Swaps in a minibinder against a minor tail protein

The target is a minor tail protein, or possibly one domain of it: MANALYDKGREKFLTGDIDWLNDNIKAYLIDVADYTVDLANDEFLDDIPSGAIVATSINLTSKTATSGVADAENVVFTLVEGDQSEAVVLAKDTGTAGTSPLIAYIDNATGLPVTPNGGDITVVWDNGGNKIFKL

The starting design is an 87-residue minibinder: SLAEVEALLSPEVLRRLDEYAREIFRRLISKFGNGVDPPEFEEEAYREFKRVVREKIGGDYSEEELRKMFEWFLARYGYVILPPDWQ

The two are predicted to dock like this:
Amino acid sequence: MANALYDKGREKFLTGDIDWLNDNIKAYLIDVADYTVDLANDEFLDDIPSGAIVATSINLTSKTATSGVADAENVVFTLVEGDQSEAVVLAKDTGTAGTSPLIAYIDNATGLPVTPNGGDITVVWDNGGNKIFKL
Amino acid sequence: SLAEVEALLSPEVLRRLDEYAREIFRRLISKFGNGVDPPEFEEEAYREFKRVVREKIGGDYSEEELRKMFEWFLARYGYVILPPDWQ
């Protein structure tokens, strides 16, 4: 299973470079025909070719981090067009792809692969004990 | 296909399905937001979809027609449901 945190994202949680509560965190819908994930070495959003990003969400809202458990409201990709997409990536958005740290890569989820048809695509986080993920 | 379903349904029915789509999925997400297997989600979603069609849209549709309407509904409103406990 390829669902995992990026190693460089784990590192940045430990160094304090990613603040789940206070940073802008976004979801990205990814067409993996143009992107082969490298969980050990990928570090910033510009390691993902811009052509592989089919949709970008707004900032996640209502974030919590209690006991190391990351949660947020479900998030929507609005009016999505483009290629079939096989993954969702989480990243901190600094406004510049080359300084926007990658956090998580998800390619095993109900509804993936998804083929956009001009409508919304909703990302539903799990509501069990580990929520989105637990550090 | 979406084109085939759209040919079977009037524009007004499609507009009404769009109108109720967010309500349907909001209710399903609140009911199944943690760890639901894909078949259980789709089965319950289909039951809720049929209920909304009967109550809010009306009309007499066969099971085959309702299934095609549901396929249109799912194809138009995508969901990605993360599994529990992957990290």
């Amino acid at each position: 299973m390829a669902n995992a945190l990026y190693d460089k994202g784990r590192e940045k949680f430990l160094t304090g470079d990613i603040d789940w509560l206070n940073d802008n965190i976004k979801a990205y819908l990814i067409d993996v025909a143009d992107y082969t994930v490298d969980l050990a070495n990928d570090e910033f959003l510009d390691d993902i070719p811009s052509g592989a990003i089919v949709a970008t969400s707004i900032n996640l809202t209502s974030k919590t981090a209690t006991s190391g458990v990351a949660d947020a409201e479900n998030v929507v990709f609005t009016l999505v067009e483009g290629d079939q997409s096989e993954a969702v990536v989480l990243a901190k958005d600094t406004g510049t792809a080359g300084t926007s740290p990658l956090i998580a890569y998800i390619d095993n989820a109900t509804g993936l692969p998804v083929t956009p048809n001009g409508g919304d695509i909703t990302v539903v986080w799990d509501n069990g004990g580990n929520k989105i993920f637990k550090l | 296909s979406l084109a085939e379903v759209e040919a079977l349904l009037s524009p007004e029915v499609l507009r009404r399905l769009d109108e109720y789509a967010r309500e349907i999925f909001r209710r399903l997400i609140s009911k199944f937001g943690n760890g639901v297997d894909p078949p259980e989600f789709e089965e319950e979603a289909y039951r809720e979809f049929k209920r909304v069609v009967r109550e809010k849209i009306g009309g007499d549709y066969s099971e085959e027609e309702l299934r095609k309407m549901f396929e249109w509904f799912l194809a138009r409103y995508g969901y990605v449901i993360l599994p529990p406990d992957w990290q």

Every structure and every effect on binding described here is computed rather than measured.

The first design carries the binder swaps G78P, Y79E and P84L, and predicted affinity decreases. In the parent, the best design so far, the G78 backbone hydrogen-bonds with target D120 and T122, Y79 only grazes the target, and P84 rests on target D126. The variant cannot be placed reliably. Proline lacks a backbone NH and may disrupt the pairing, though its effect is not isolated.

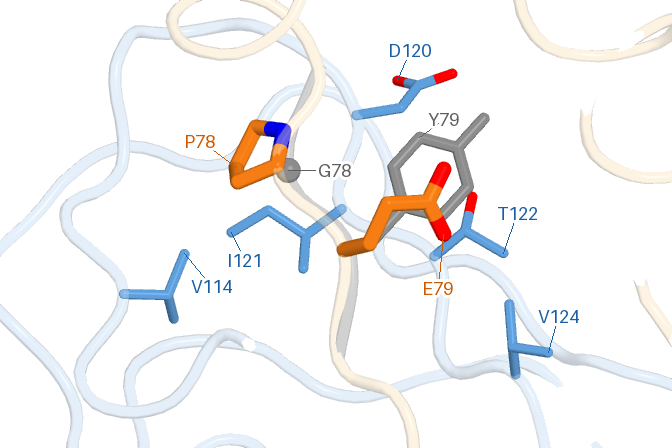
G78P and Y79E near target D120, I121 and T122, with old side chains in gray, new ones in orange and target residues in blue. Here and below, any dashes link polar atoms that lie close in one sampled model; the text goes by what most predictions agree on, which may be fewer bonds.

With L2Y, P83Y and W86K, predicted affinity decreases. Binder L2 has no lasting contact in the parent and P83 touches target A109, while W86 nestles among target N3, A4, L5, I106, I132 and F133. A charged lysine seems a poor match for that largely nonpolar site, but there is no dependable model of the new complex to confirm this.

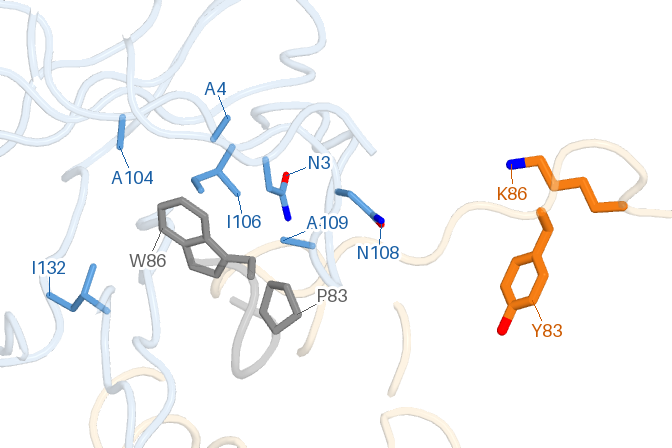
W86K and P83Y, overlaid on the parent's pose, near target A4, I106, A109 and I132.

Pairing R76A with L82A lowers predicted affinity and leaves the binding mode uncertain. Binder R76 is peripheral in the parent, whereas L82 lies against target I106 and W125. Losing that hydrophobic packing is the likelier cause.

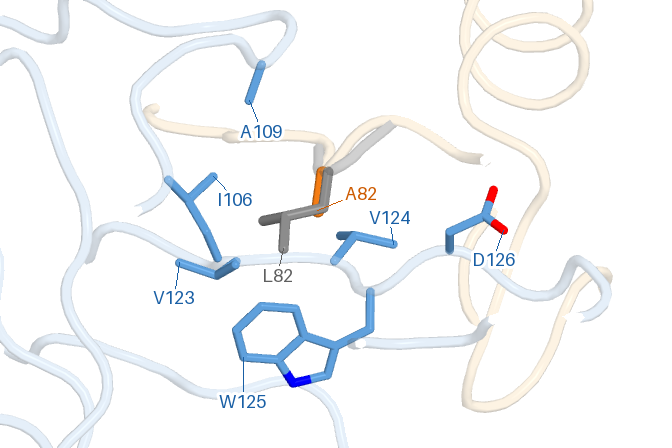
L82A near target I106, V123 and W125.

The next design combines R76Y, Y79F and L82G. Predicted affinity decreases, and no clear placement emerges. The first two swaps alter marginal contacts, but glycine removes the side chain that meets target I106 and W125. It may also loosen the backbone that pairs with target V124.

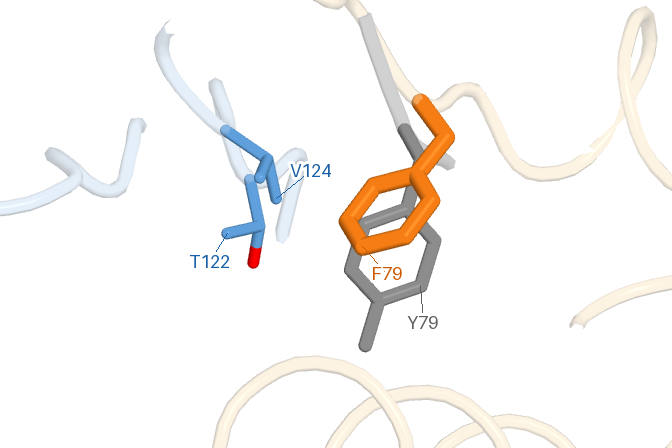
Y79F beside target T122 and V124.

V80T, L82Y and D85T together reduce predicted affinity. The parent's V80 leans on target L112, and its D85 hydrogen-bonds to target N130. The swaps add hydroxyls at two hydrophobic contacts and remove a charge. Any of these could matter, and the new complex is too uncertain to tell them apart.

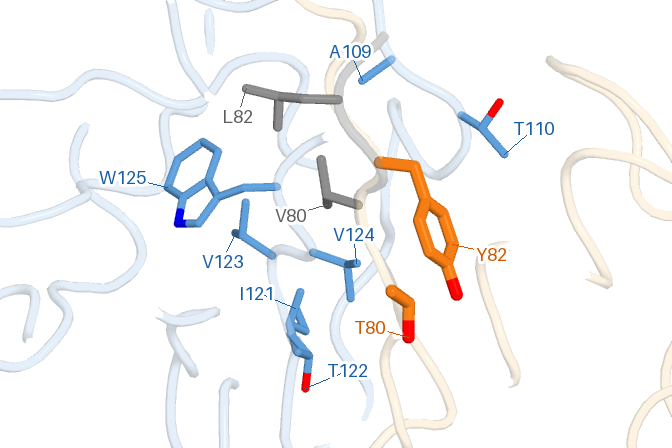
V80T and L82Y along target I121 to W125.

For R22A with D85R, predicted affinity falls. Alanine cannot keep binder R22's salt bridge to target D120, and arginine reverses the charge of the residue that bonds to target N130. Either could be costly, but the variant has no trustworthy pose to inspect.

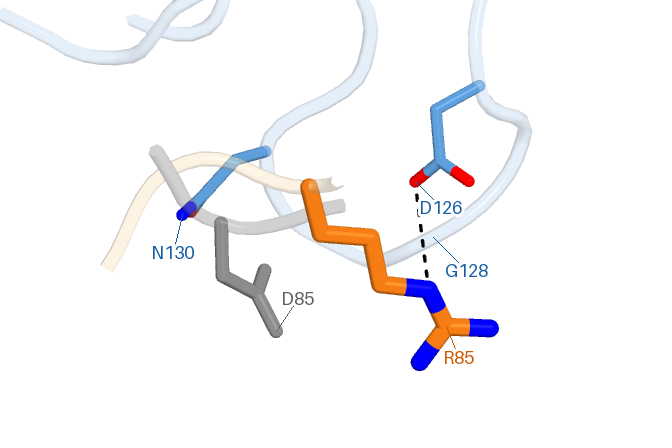
D85R near target D126, G128 and N130.

R76N, L82W and Q87K leave predicted affinity about the same. Binder W82 keeps leucine's contacts and extends to target V88, L90, V123 and I132, while N76 makes a backbone hydrogen bond to target N117. However, K87 gives up glutamine's hydrogen bonds with target R10 and K134, and binder R22 loses its salt bridge. The hydrophobic site appears to have room for a large ring, and the gains and losses may cancel. The starting design remains the parent.

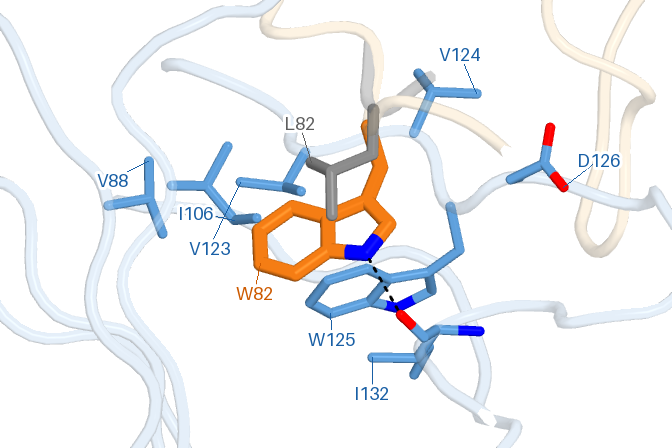
L82W among target V88, I106, V123, W125 and I132.

With R26D and Y79Q, predicted affinity increases greatly. Binder position 26 has no persistent contact before or after. Where tyrosine only brushed the surface, Q79 fits against target V114, N117 and I121, hydrogen-bonds to the backbone of target T115 and N117, and pairs its own backbone with target T122. A slim side chain ending in an amide suits such exposed loop backbone, so Y79Q is the likelier contributor, although neither swap is tested alone.

The pose also shifts, and the binder's tail slides by about one residue. I81 takes over from V80 in pairing with target T122 and V124, P83 takes L82's place against target I106 and W125, and L82 moves to target T110. Binder G78 loses its backbone bonds, while R76 gains both a backbone bond and a salt bridge with target D120, plus contact with target L79. This design becomes the parent.

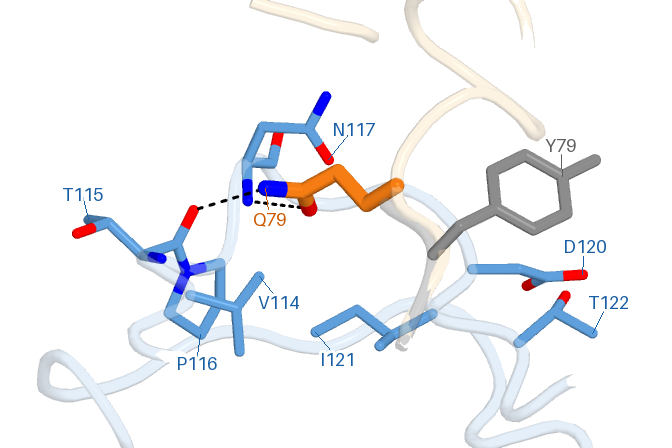
Y79Q near target V114, T115, N117, I121 and T122.

Adding A45V and L82H makes no appreciable difference to predicted affinity. Binder position 45 stays off the interface. H82 keeps the backbone bond with target T110 and trades leucine's packing for hydrogen bonds to target D126 and the backbone of target V124, while binder I81 picks up target V88. The exchange looks roughly even, and the parent is retained.

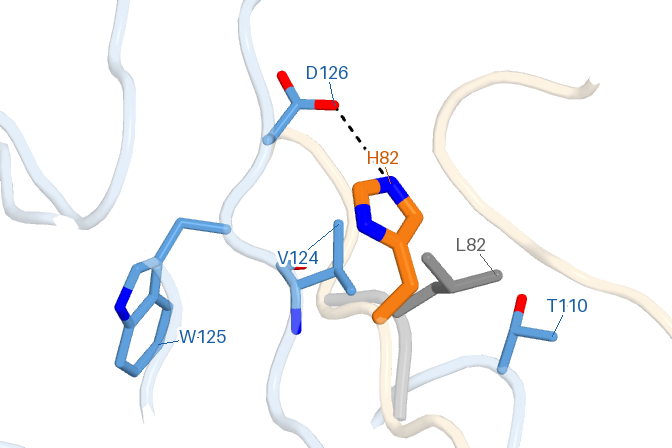
L82H near target T110, V124 and D126.

F25M and R76I bring a large decrease in predicted affinity. In the parent, F25 covers target T122 and V124, and R76 holds target D120 and L79. Neither replacement keeps a stable contact, and binder Q79 loses its bond to the backbone of target N117. Both the aromatic cover and the charge pair plausibly matter, in unknown proportions.

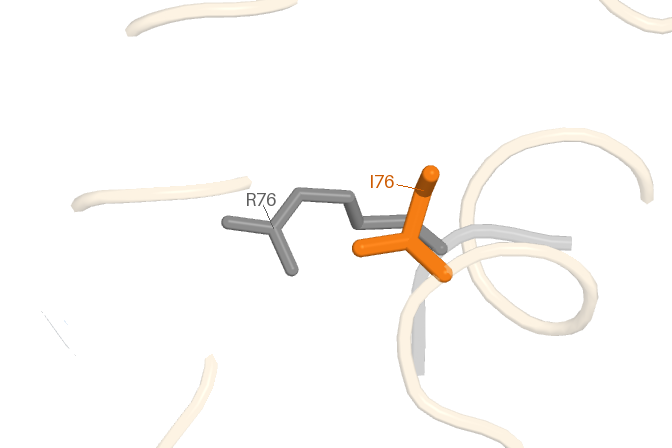
R76I, with the parent overlaid on the new pose and no target residue near enough to draw.

When L2I, P83I and W86Y are combined, predicted affinity decreases. Binder I2 touches target G118, and I83 keeps most of proline's packing while adding a backbone bond with target V124. Y86 hydrogen-bonds to target R10 and still meets target F133, but loses tryptophan's contacts with target N3, A4, L5 and I132. This suggests that the smaller, more polar ring cannot fill the tryptophan's site.

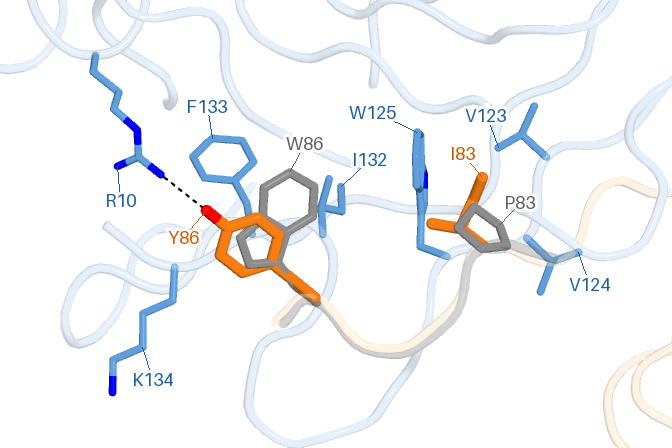
W86Y and P83I near target R10, V124, W125 and F133.

After I29M and L82K, predicted affinity is essentially unchanged, and the parent stays. Binder M29 meets target V124 as isoleucine did. K82 loses leucine's packing but keeps the backbone bond with target T110, and binder I81 again reaches target V88. In this pose, position 82 seems to tolerate polar side chains because it contributes mainly through its backbone.

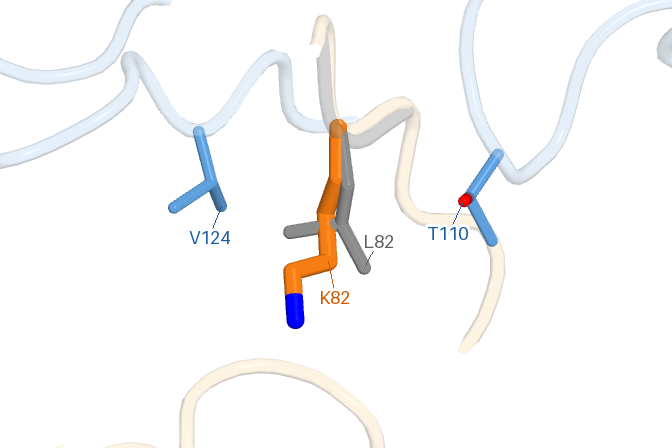
L82K beside target T110 and V124.

A design with L2N, Y77R and P83I shows a steep decrease in predicted affinity. Binder positions 2 and 77 have at most faint contacts before and after, and I83 actually adds backbone bonds with target V124 and D126. The losses lie elsewhere: binder F25, A75 and R76 let go of target T122, N117 and L79, respectively. The helices may sit less well, but the contacts do not clearly explain so large a drop.

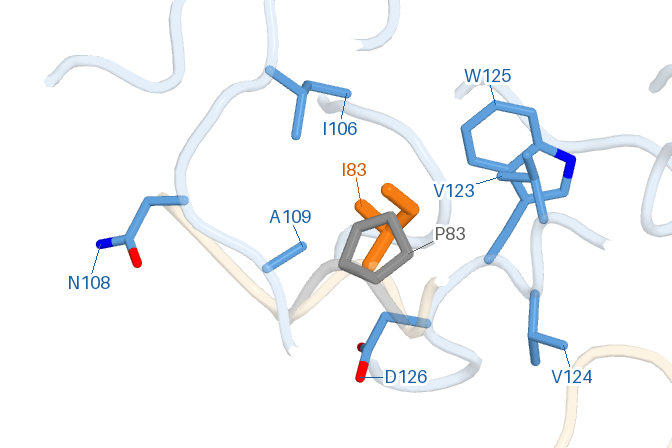
P83I near target I106, V123, V124, W125 and D126.

With Q79M and I81Q, predicted affinity decreases sharply, and the binder no longer has a well-defined placement. Methionine cannot reproduce the glutamine side chain's hydrogen bonds to target T115 and N117. Meanwhile, a polar amide replaces the isoleucine lodged among target L112, I121 and V123. Each swap appears mismatched to its site, and either could account for the result.

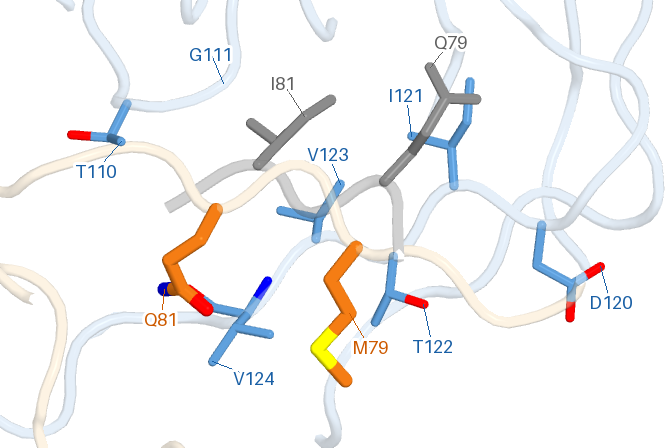
Q79M and I81Q, overlaid on the parent's pose, along target D120 to V124.

V5L, I29M and L82H together increase predicted affinity. Binder L5 makes no regular contact, M29 stays on target V124, H82 touches and hydrogen-bonds to target D126, and I81 gains target V88. Histidine is a reasonable partner for aspartate, yet L82H and I29M each appeared earlier in designs with no gain, as did the V88 contact. The contacts therefore do not settle whether V5L or the combination is responsible. All three swaps pass into the new parent.

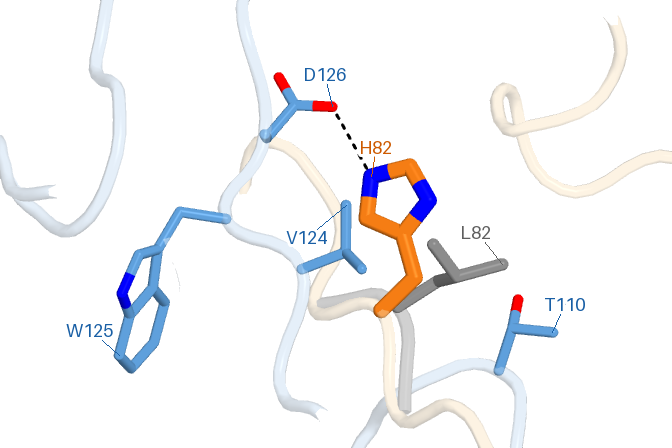
L82H with target T110, V124, W125 and D126.

Introducing A21G and D37S holds predicted affinity about level. Neither binder position contacts the target consistently, before or after. Binder R22 gains contacts with target V76, D120 and T122 while F25 slips off target V124, changes that may offset each other. These swaps are not kept.

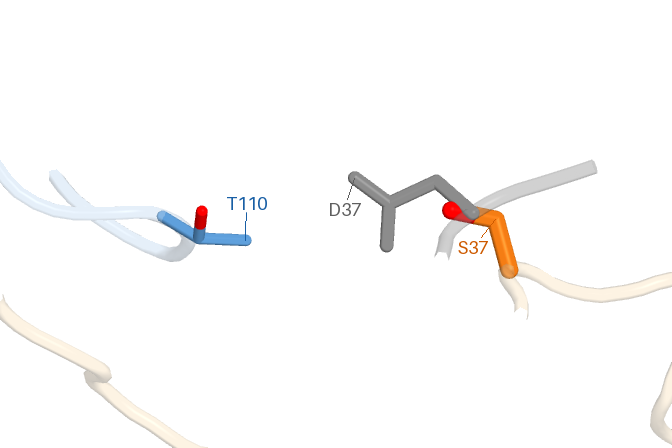
D37S with target T110.

The best design overall carries V5L, R26D, I29M, Y79Q and L82H, and its predicted affinity is far above that of the start: SLAELEALLSPEVLRRLDEYAREIFDRLMSKFGNGVDPPEFEEEAYREFKRVVREKIGGDYSEEELRKMFEWFLARYGQVIHPPDWQ

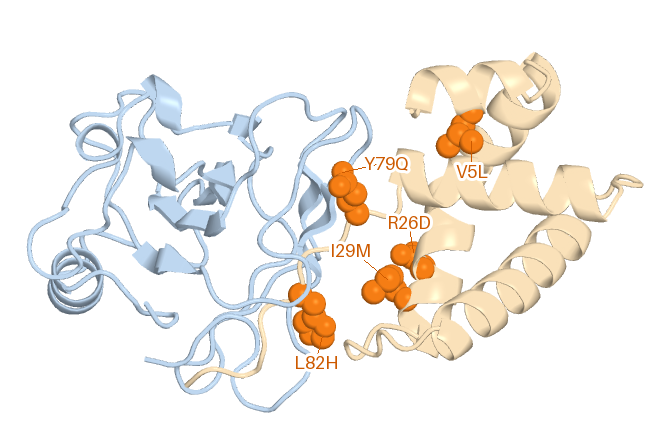
The whole final complex, with the target in pale blue, the binder in pale orange and side chains that differ from the start as orange spheres.

The predictions favor an extended binder tail whose backbone pairs with target T122, V124 and T110. Along that tail, they favor glutamine at 79 to bond with the backbone of target T115 and N117, a hydrophobic residue such as isoleucine at 81 against target L112, I121 and V123, and tryptophan at 86 between the target's N-terminus and F133. Target I106 and W125 appear to want nonpolar cover, supplied here by binder P83. Binder position 82 is more permissive, with histidine offering a bond to target D126. From the helices, the favored supports are an aromatic ring at 25 over target T122 and V124, a nonpolar side chain at 29, and arginine at 76 facing target D120.

The changes to avoid, judging from swaps that were always made in groups, are replacing binder W86 or P83, putting a polar group at 81, removing the amide at 79, and stripping away F25 and R76. Extra backbone hydrogen bonds alone do not ensure higher predicted affinity. Because the tail can slide, each side chain is best chosen for the target site it faces in the current pose.